# Substitutions in a helical minibinder against a phasin

The target is a phasin, one of the proteins that coat bacterial polyester storage granules. The sequence used may be a single domain of it.

Target sequence: MNQTNDALEQMAKLVTANTKAMSALGAQAMVLGKFRDAALPHLTALQRAGIARAFRQGIEETMSLMDDVPLPAEYHSAMLELTNVILATLGPSRASPL

The binder is a 72-residue minibinder with two helices.

Starting sequence: SMTIEELEQRIKDLNALSQEKAQQWKNAVQKMLKDGDFTLAPFDKADNLFDQYVATTFAMRSALEQLKEKVS

This is the structural model for those sequences.
Amino acid sequence: MNQTNDALEQMAKLVTANTKAMSALGAQAMVLGKFRDAALPHLTALQRAGIARAFRQGIEETMSLMDDVPLPAEYHSAMLELTNVILATLGPSRASPL
Amino acid sequence: SMTIEELEQRIKDLNALSQEKAQQWKNAVQKMLKDGDFTLAPFDKADNLFDQYVATTFAMRSALEQLKEKVS
């Protein structure tokens, strides 16, 4: 019985950790997928090149954070902020090159 | 019906597969970044890998529920 209870506790911890990690990444992946689906049909080749550079920089920064730490709730907020920055870049009157 | 030991091993195997799929997804995203290719095909590949990752999580949760039932 102690070994059975230990096994259940260990497996529950694995499943809980996996579910938390998956849920955090899932929200980010869904938001990015919706942005992709909305944006790509409206773009010319020139626009895609500029967006690819900006998006590459944002993705690289996000992936660097994922590699170093578990994804807390703050990552969801940061991904939404990145999405908003990309959308603002697609509006030329609001986007400024840095 | 699966034994307690078999369910424990299944959850461990699914966790290892889950970590593998999460890493494959991260690699696919980094490849898009390195190549500068943000067209639909690389995104669809990354989405498929993420779906496989999600599927492992749901399978782990199902196996845990079966394990709980056998212990109760």

The site is almost entirely helical. It follows a largely nonpolar stripe through target Leu8, Met11, Val15, Met22, Leu25 and Leu32, with polar Asn18 midway and charged Arg36 toward one end.

All structures and binding outcomes here are computed, and none has been checked by experiment. Each variant is compared with the incumbent, the best design so far, and its substitutions are carried forward only if it takes over. Substitutions always refer to the binder.

## T57S/R61H/L64F

Binder Thr57 hydrogen-bonds to target Asn18, Arg61 touches target Val15, and Leu64 covers target Met11, Ala12 and Val15. If T57S/R61H/L64F is made, the binder is predicted to bind worse. The variant has no reliable pose, so contacts cannot explain the loss.

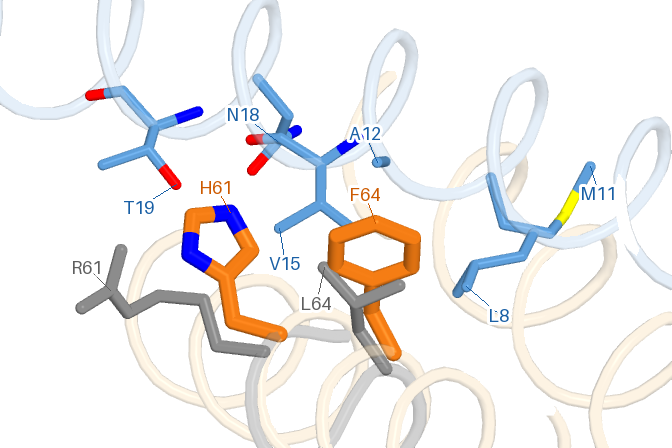
L64F and R61H are overlaid on the incumbent's pose near target Met11, Val15 and Asn18, with old side chains gray, new ones orange and target residues blue. Here and below, any dashes link polar atoms that lie close in one sampled model; only those that persist from model to model count as bonds in the text.

## Q23E/Q30E/R61Q

Binder Gln23 and Gln30 have no lasting target contact, while Arg61 rests on target Val15. Against the target, Q23E/Q30E/R61Q makes for a worse predicted binder. Its placement is uncertain. All three substitutions make the net charge more negative, which may matter even away from the interface.

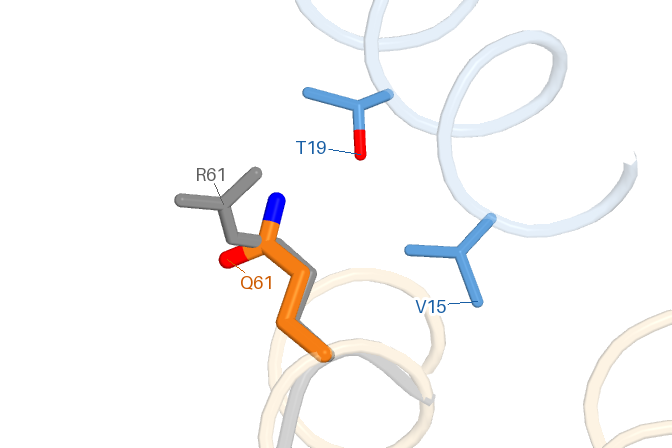
R61Q is superimposed on the incumbent's pose beside target Val15 and Thr19.

## F50Y/M60L

Binder Phe50 lies against target Leu25 and Gly26, and Met60 against target Leu14, Val15 and Asn18. There is reason to expect that F50Y/M60L makes binding weaker. No dependable complex emerges, and the added hydroxyl's effect cannot be separated from that of the shorter, branched leucine.

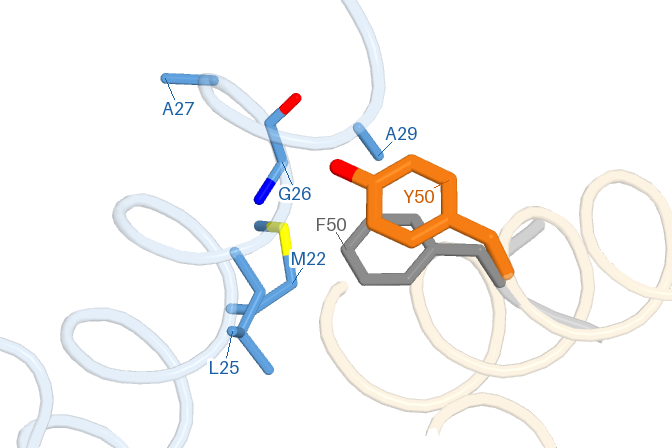
F50Y is laid onto the incumbent's pose near target Leu25, Gly26 and Ala29.

## E8N/V29L/L67M

Binder Glu8 touches target Met11, Leu67 touches target Leu8 and Met11, and binder Val29 has no regular partner. With the incumbent as the baseline, E8N/V29L/L67M lowers predicted affinity. The binding geometry is unresolved, leaving the cause open.

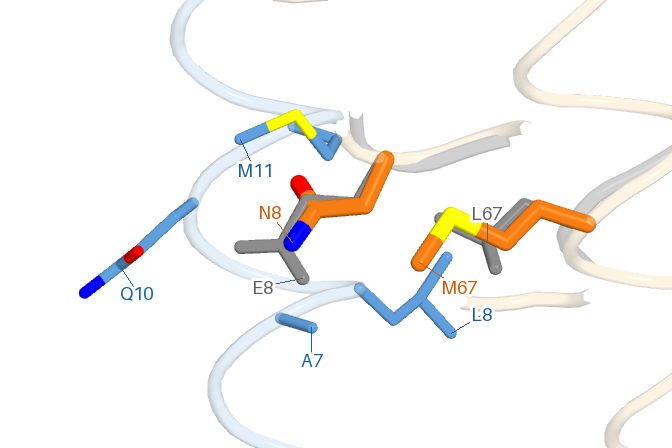
L67M and E8N are overlaid on the incumbent's pose around target Leu8 and Met11.

## K12M/D47E/R61T

Binder Lys12 contacts target Met11, Asp47 forms a salt bridge with target Arg36, and Arg61 contacts target Val15. Swapped into the incumbent, K12M/D47E/R61T impairs modelled binding. Two positive charges disappear, but without a trustworthy pose their role is unknown.

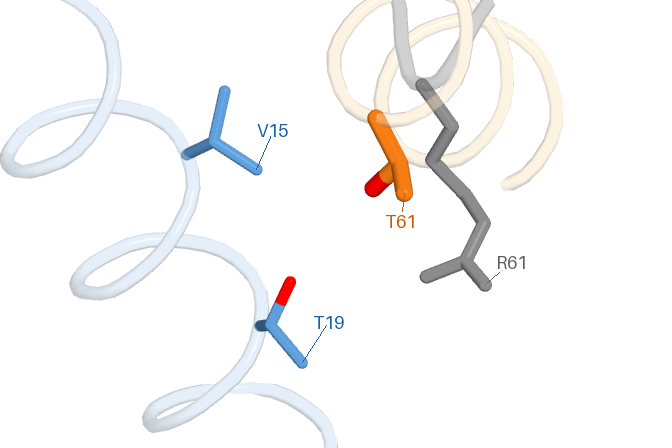
R61T is shown beside target Val15 and Thr19.

## I11V/F50Y

Binder Ile11 sits against target Met11, and Phe50 against target Leu25 and Gly26. With I11V/F50Y made, the binder is expected to bind worse. It cannot be placed reliably. Both variants with Tyr50 so far carry a second substitution, so neither tests the tyrosine alone.

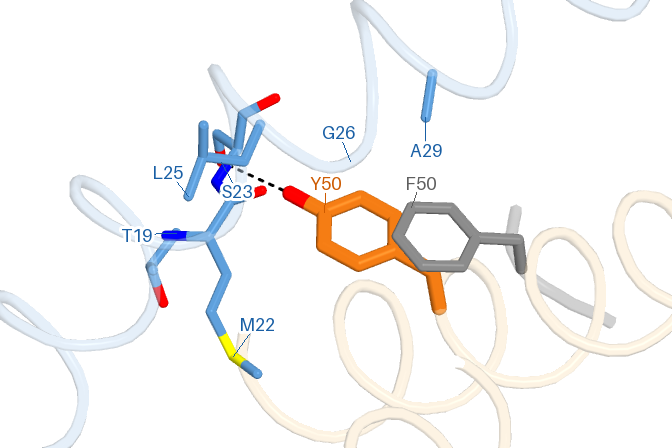
F50Y is shown with target Met22, Leu25, Gly26 and Ala29.

## V29K/F38Y/V54I

Binder Val29 has no persistent contact, loop residue Phe38 grazes target Phe55, and Val54 meets target Met22. V29K/F38Y/V54I makes for a worse binder in the prediction. The complex is too uncertain to show whether the new charge or the extra bulk is responsible.

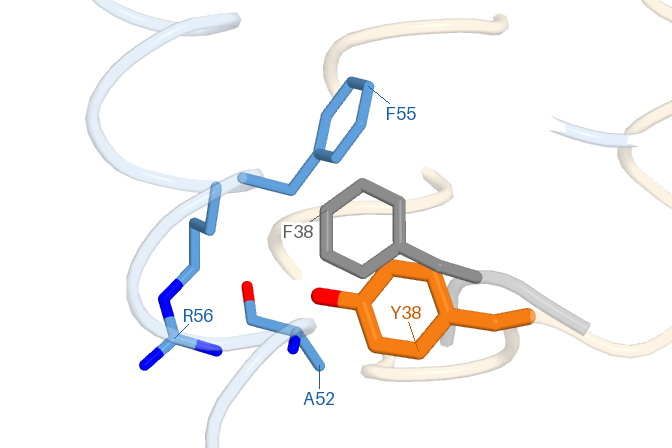
F38Y is superimposed on the incumbent's pose near target Ala52, Phe55 and Arg56.

## F50Y/T57S/K70A

Binder Phe50 covers target Leu25 and Gly26. Binder Thr57 hydrogen-bonds to target Asn18 and touches target Thr19 and Met22, while binder Lys70 has no stable partner. There is reason to expect that F50Y/T57S/K70A makes binding stronger, and it becomes the incumbent.

Tyr50 now also reaches target Ala29, and Ser57 keeps the hydrogen bond while shedding threonine's packing. Binder Trp25 and Val29 gain target Leu32, and Leu33 gains target Ile86, though Val71 loses target Leu8. These scattered changes suggest that the helices settle differently. F50Y and T57S have each appeared in losing variants, so their value may depend on their companions.

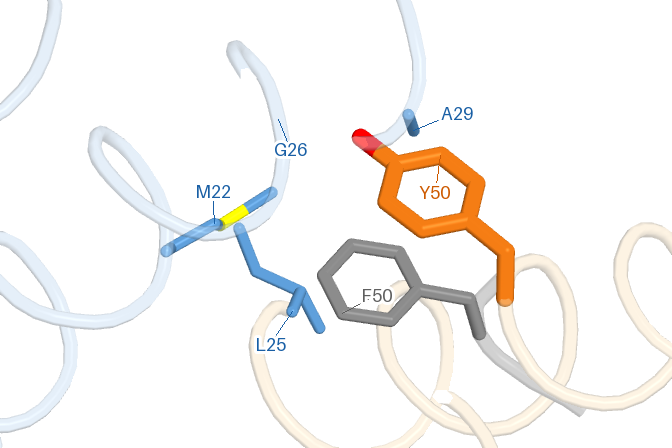
F50Y is shown against target Leu25, Gly26 and Ala29.

## Y53F/V71A

Binder Tyr53 hydrogen-bonds to the backbone of target Met22 and lies against target Met22 and Leu25. Binder Val71 touches target Thr4. Relative to the incumbent, Y53F/V71A raises predicted affinity and is carried forward.

Phe53 gives up the hydrogen bond but adds target Ala21, while Ala71 only brushes target Thr4. Binder Glu8 gains target Ala7, and Val54 loses target Met22. A helical backbone already has its own hydrogen-bond partners, so the hydroxyl may have offered little to repay the cost of burying it. V71A could also contribute.

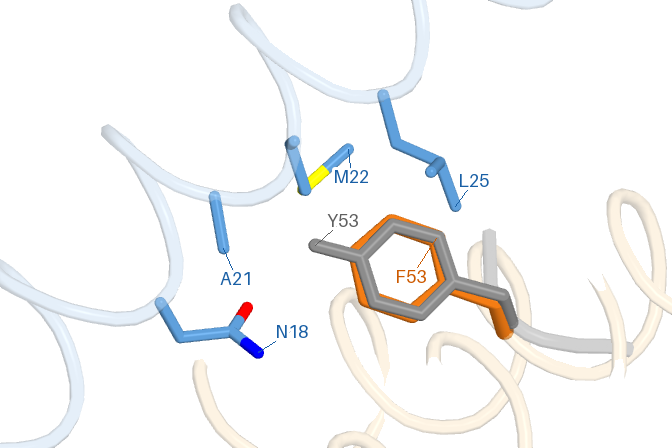
Y53F is shown among target Ala21, Met22 and Leu25.

## N15S/A22K/A46I

Three light contacts are involved: binder Asn15 with target Leu14 and Asn18, Ala22 with target Leu25, and Ala46 with target Leu32. Swapped into the incumbent, N15S/A22K/A46I severely impairs predicted binding.

Lys22 and Ile46 now press against their target leucines, but binder Val29 loses target Leu32 and Glu8 loses target Ala7. Larger side chains in place of alanines may prop the helices apart, gaining local contact at the expense of the overall fit.

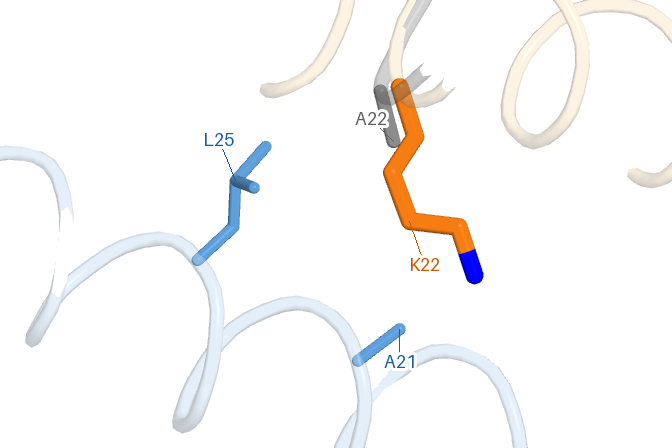
A22K is shown beside target Ala21 and Leu25.

## S18N/K26R

Binder Ser18 hydrogen-bonds to target Asn18, and Lys26 leans on target Leu25. If S18N/K26R is made, the binder is predicted to bind far worse. Both replacements are larger, but with no credible pose, crowding is only a guess.

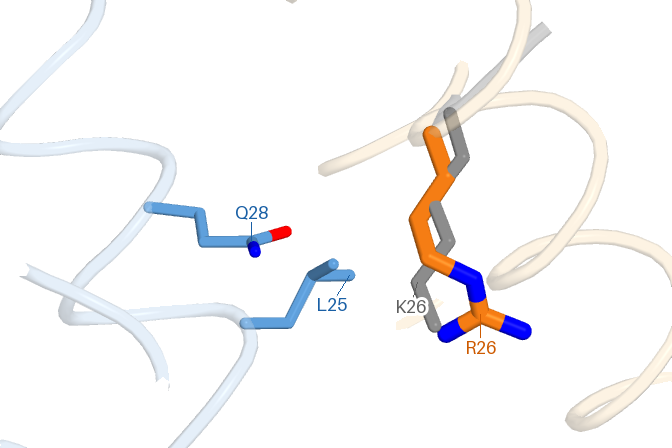
K26R is overlaid on the incumbent's pose near target Leu25 and Gln28.

## I11V/L33F/Y50R

Binder Ile11 touches target Met11, Leu33 touches target Ile86 and Thr89, and Tyr50 spans target Leu25, Gly26 and Ala29. I11V/L33F/Y50R makes for a much worse predicted binder. No reliable complex is obtained. Arginine plausibly suits this nonpolar patch less well than a flat ring, although the other substitutions may share the blame.

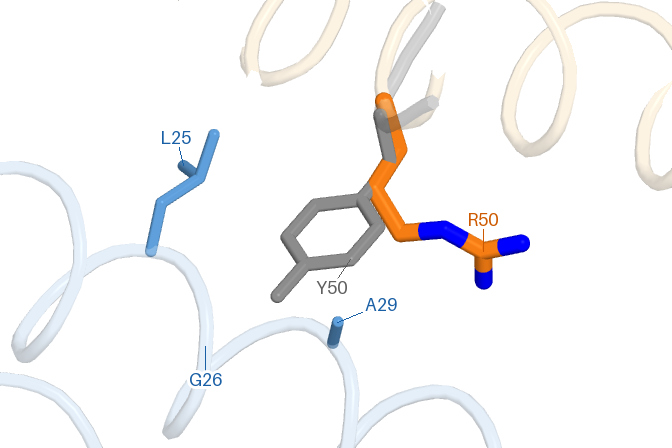
Y50R is laid onto the incumbent's pose over target Leu25, Gly26 and Ala29.

## Q24E/V29I/A70K

Binder Val29 contacts target Leu32, whereas binder Gln24 and Ala70 make no sustained contact. There is reason to expect that Q24E/V29I/A70K makes binding far weaker. Ile29 retains target Leu32, and binder Lys26 loses target Leu25. So small a change in contacts does not explain so large a drop.

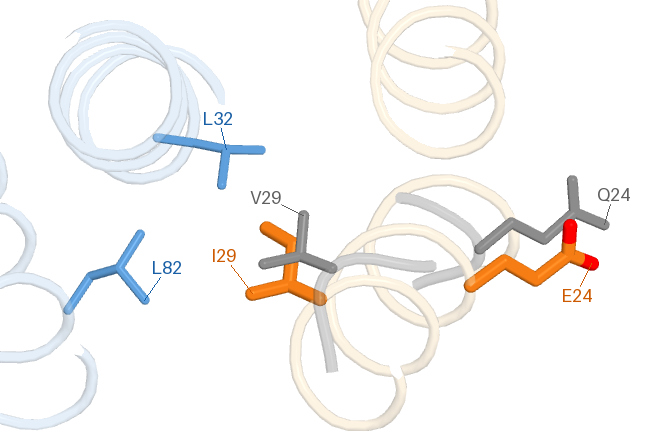
V29I and Q24E are shown with target Leu32 and Leu82.

## E8V/T56A/R61H

Binder Glu8 lies against target Ala7 and Met11, binder Thr56 has no regular partner, and Arg61 now only skims target Val15. With the incumbent as the baseline, E8V/T56A/R61H raises computed affinity, and the variant takes over.

His61 rests on target Val15 and hydrogen-bonds to target Asn18, while Val8 keeps target Met11. Binder Leu40 gains target Leu40, and Lys68 loses target Leu8. The added hydrogen bond and a nonpolar neighbor for the methionine are both plausible benefits, though neither is isolated.

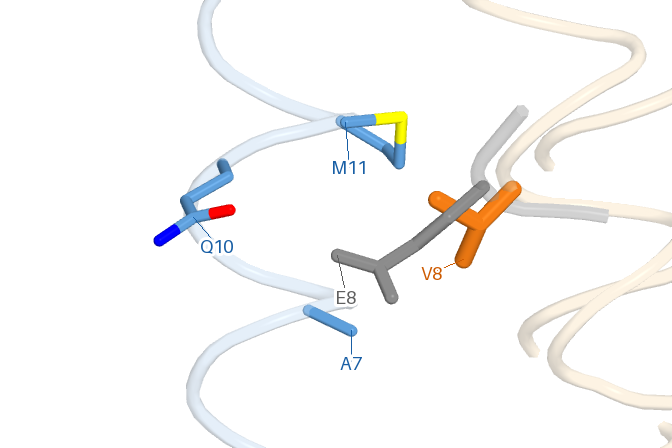
E8V is shown beside target Ala7, Gln10 and Met11.

## D47E/L64F

Binder Asp47 makes the salt bridge to target Arg36, and Leu64 covers target Met11, Ala12 and Val15. Swapped into the incumbent, D47E/L64F boosts predicted binding, so both substitutions stay.

Glu47 has no lasting contact, Phe64 keeps leucine's partners, and binder His61 gains target Thr19. The broader ring may fill the space over the small target Ala12 more fully. The salt bridge appears dispensable in this background, perhaps because water competes well for both charges.

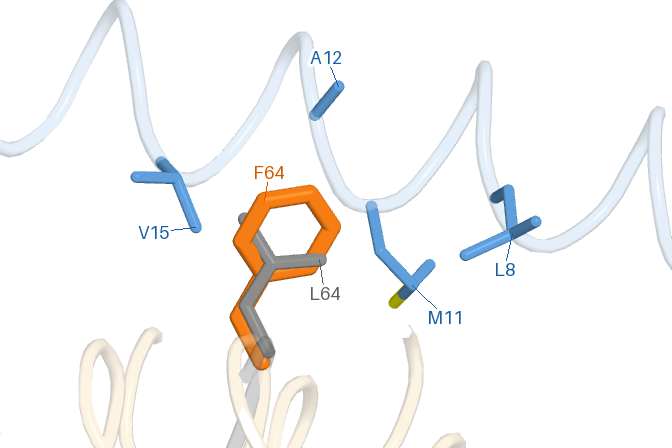
L64F is shown against target Met11, Ala12 and Val15.

## F38M/M60L

Binder Phe38 now meets target Phe35, and Met60 stretches across target Leu14, Val15 and Asn18. With F38M/M60L made, the binder is expected to bind far worse.

Met38 keeps its partner, but Leu60 retains only target Asn18, and binder His61 loses target Thr19. Leucine probably lacks the reach of unbranched methionine. That fits the earlier loss with F50Y/M60L, although neither variant tests M60L alone.

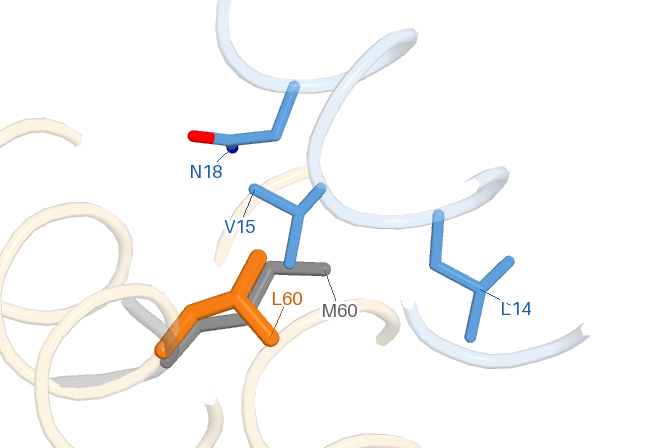
M60L is shown with target Leu14, Val15 and Asn18.

## Y50F/F53Y/A70K

These substitutions restore starting residues. Binder Tyr50 covers target Leu25, Gly26 and Ala29, Phe53 covers target Ala21, Met22 and Leu25, and binder Ala70 has no stable contact. Against the target, Y50F/F53Y/A70K makes for a much worse modelled binder.

Phe50 keeps the same partners. Tyr53 regains its backbone hydrogen bond but loses target Ala21, and binder His61 loses target Thr19. This supports the idea that a hydroxyl fits poorly at binder position 53. However, A70K has now accompanied two large losses and may matter for reasons that contacts do not reveal.

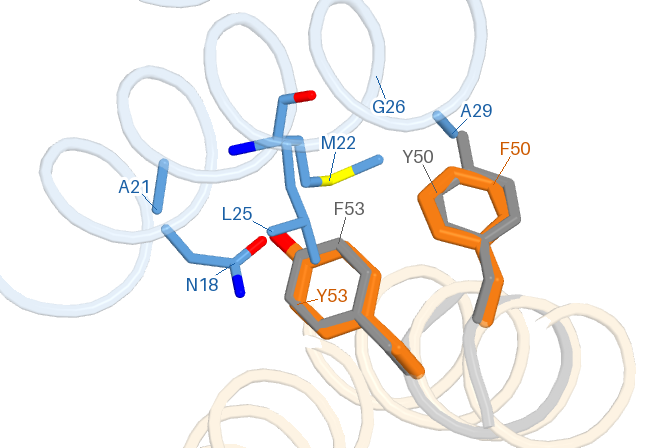
F53Y and Y50F are shown along target Ala21, Met22, Leu25 and Ala29.

## W25R/Y50F/F64L

Binder Trp25 spreads over target Leu25, Gln28, Ala29 and Leu32. Tyr50 covers the patch around target Gly26, and Phe64 the one around target Ala12. There is reason to expect that W25R/Y50F/F64L makes binding far weaker. The pose is uncertain, but trading a broad aromatic surface for a charged chain at binder position 25 is a likely contributor.

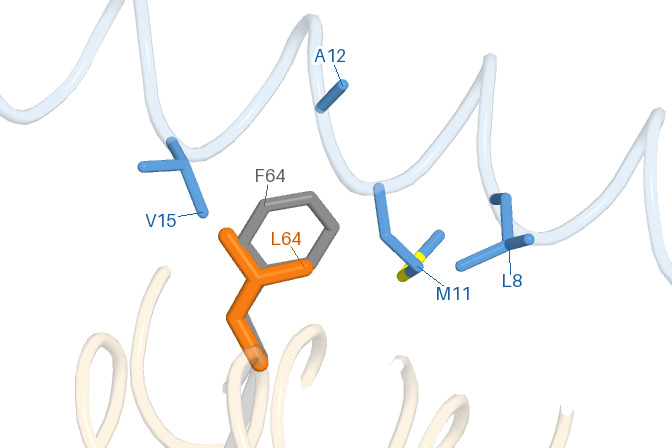
F64L is superimposed on the incumbent's pose near target Met11, Ala12 and Val15.

## K12E/S18N/F58Y

Binder Lys12 touches target Met11, Ser18 hydrogen-bonds to target Asn18, and Phe58 touches target Met22. Relative to the incumbent, K12E/S18N/F58Y lowers predicted affinity. Each replacement keeps its predecessor's contact, and only binder His61 loses one, with target Thr19. The charge reversal or added bulk may matter, but the contacts give no clear cause.

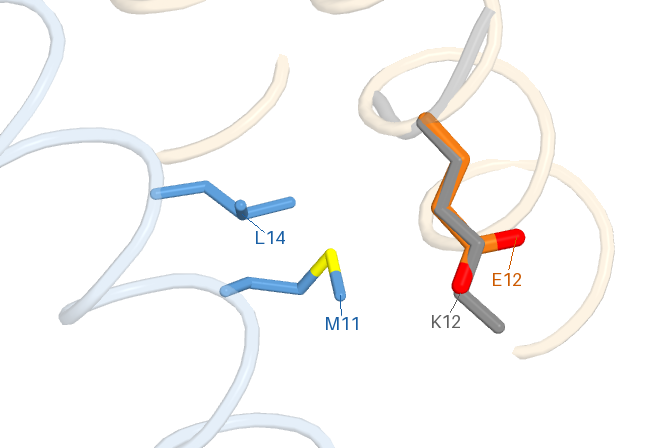
K12E is shown beside target Met11 and Leu14.

## The final design

The overall best is the incumbent established by D47E/L64F. It carries E8V/D47E/F50Y/Y53F/T56A/T57S/R61H/L64F/K70A/V71A, has a confidently modelled interface, and is predicted to bind far better than the starting design.

Final sequence: SMTIEELVQRIKDLNALSQEKAQQWKNAVQKMLKDGDFTLAPFDKAENLYDQFVAASFAMHSAFEQLKEAAS

It includes T57S, R61H and L64F, which together lose in the starting background. A losing combination therefore need not rule out its members.

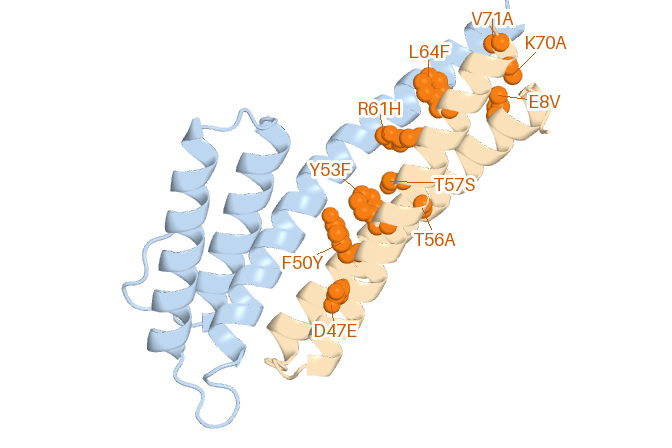
The final complex shows the target in pale blue and the binder in pale orange, with side chains that differ from the start as orange spheres.

## What this target wants from a binder

The predictions favor continuous nonpolar cover along the target's helical stripe. Aromatic rings supply much of it: binder Trp25 and Tyr50 around target Leu25 and Ala29, Phe53 over target Ala21 and Met22, and Phe64 over target Met11, Ala12 and Val15. Aliphatic binder residues Val8, Ile11 and Leu67 surround target Met11, and a long, flexible methionine at binder position 60 reaches target Leu14 and Val15.

The polar anchor is target Asn18, which the favored design hydrogen-bonds through compact side chains: binder Ser18, Ser57 and His61. The salt bridge to target Arg36 and the backbone hydrogen bond to target Met22 both appear expendable.

The predictions disfavor variants with arginine at binder position 25 or 50, bulk at 22 and 46, asparagine at 18, leucine at 60, or lysine restored at 70. Because every variant combines substitutions, each of these preferences is an inference to recheck in a new background.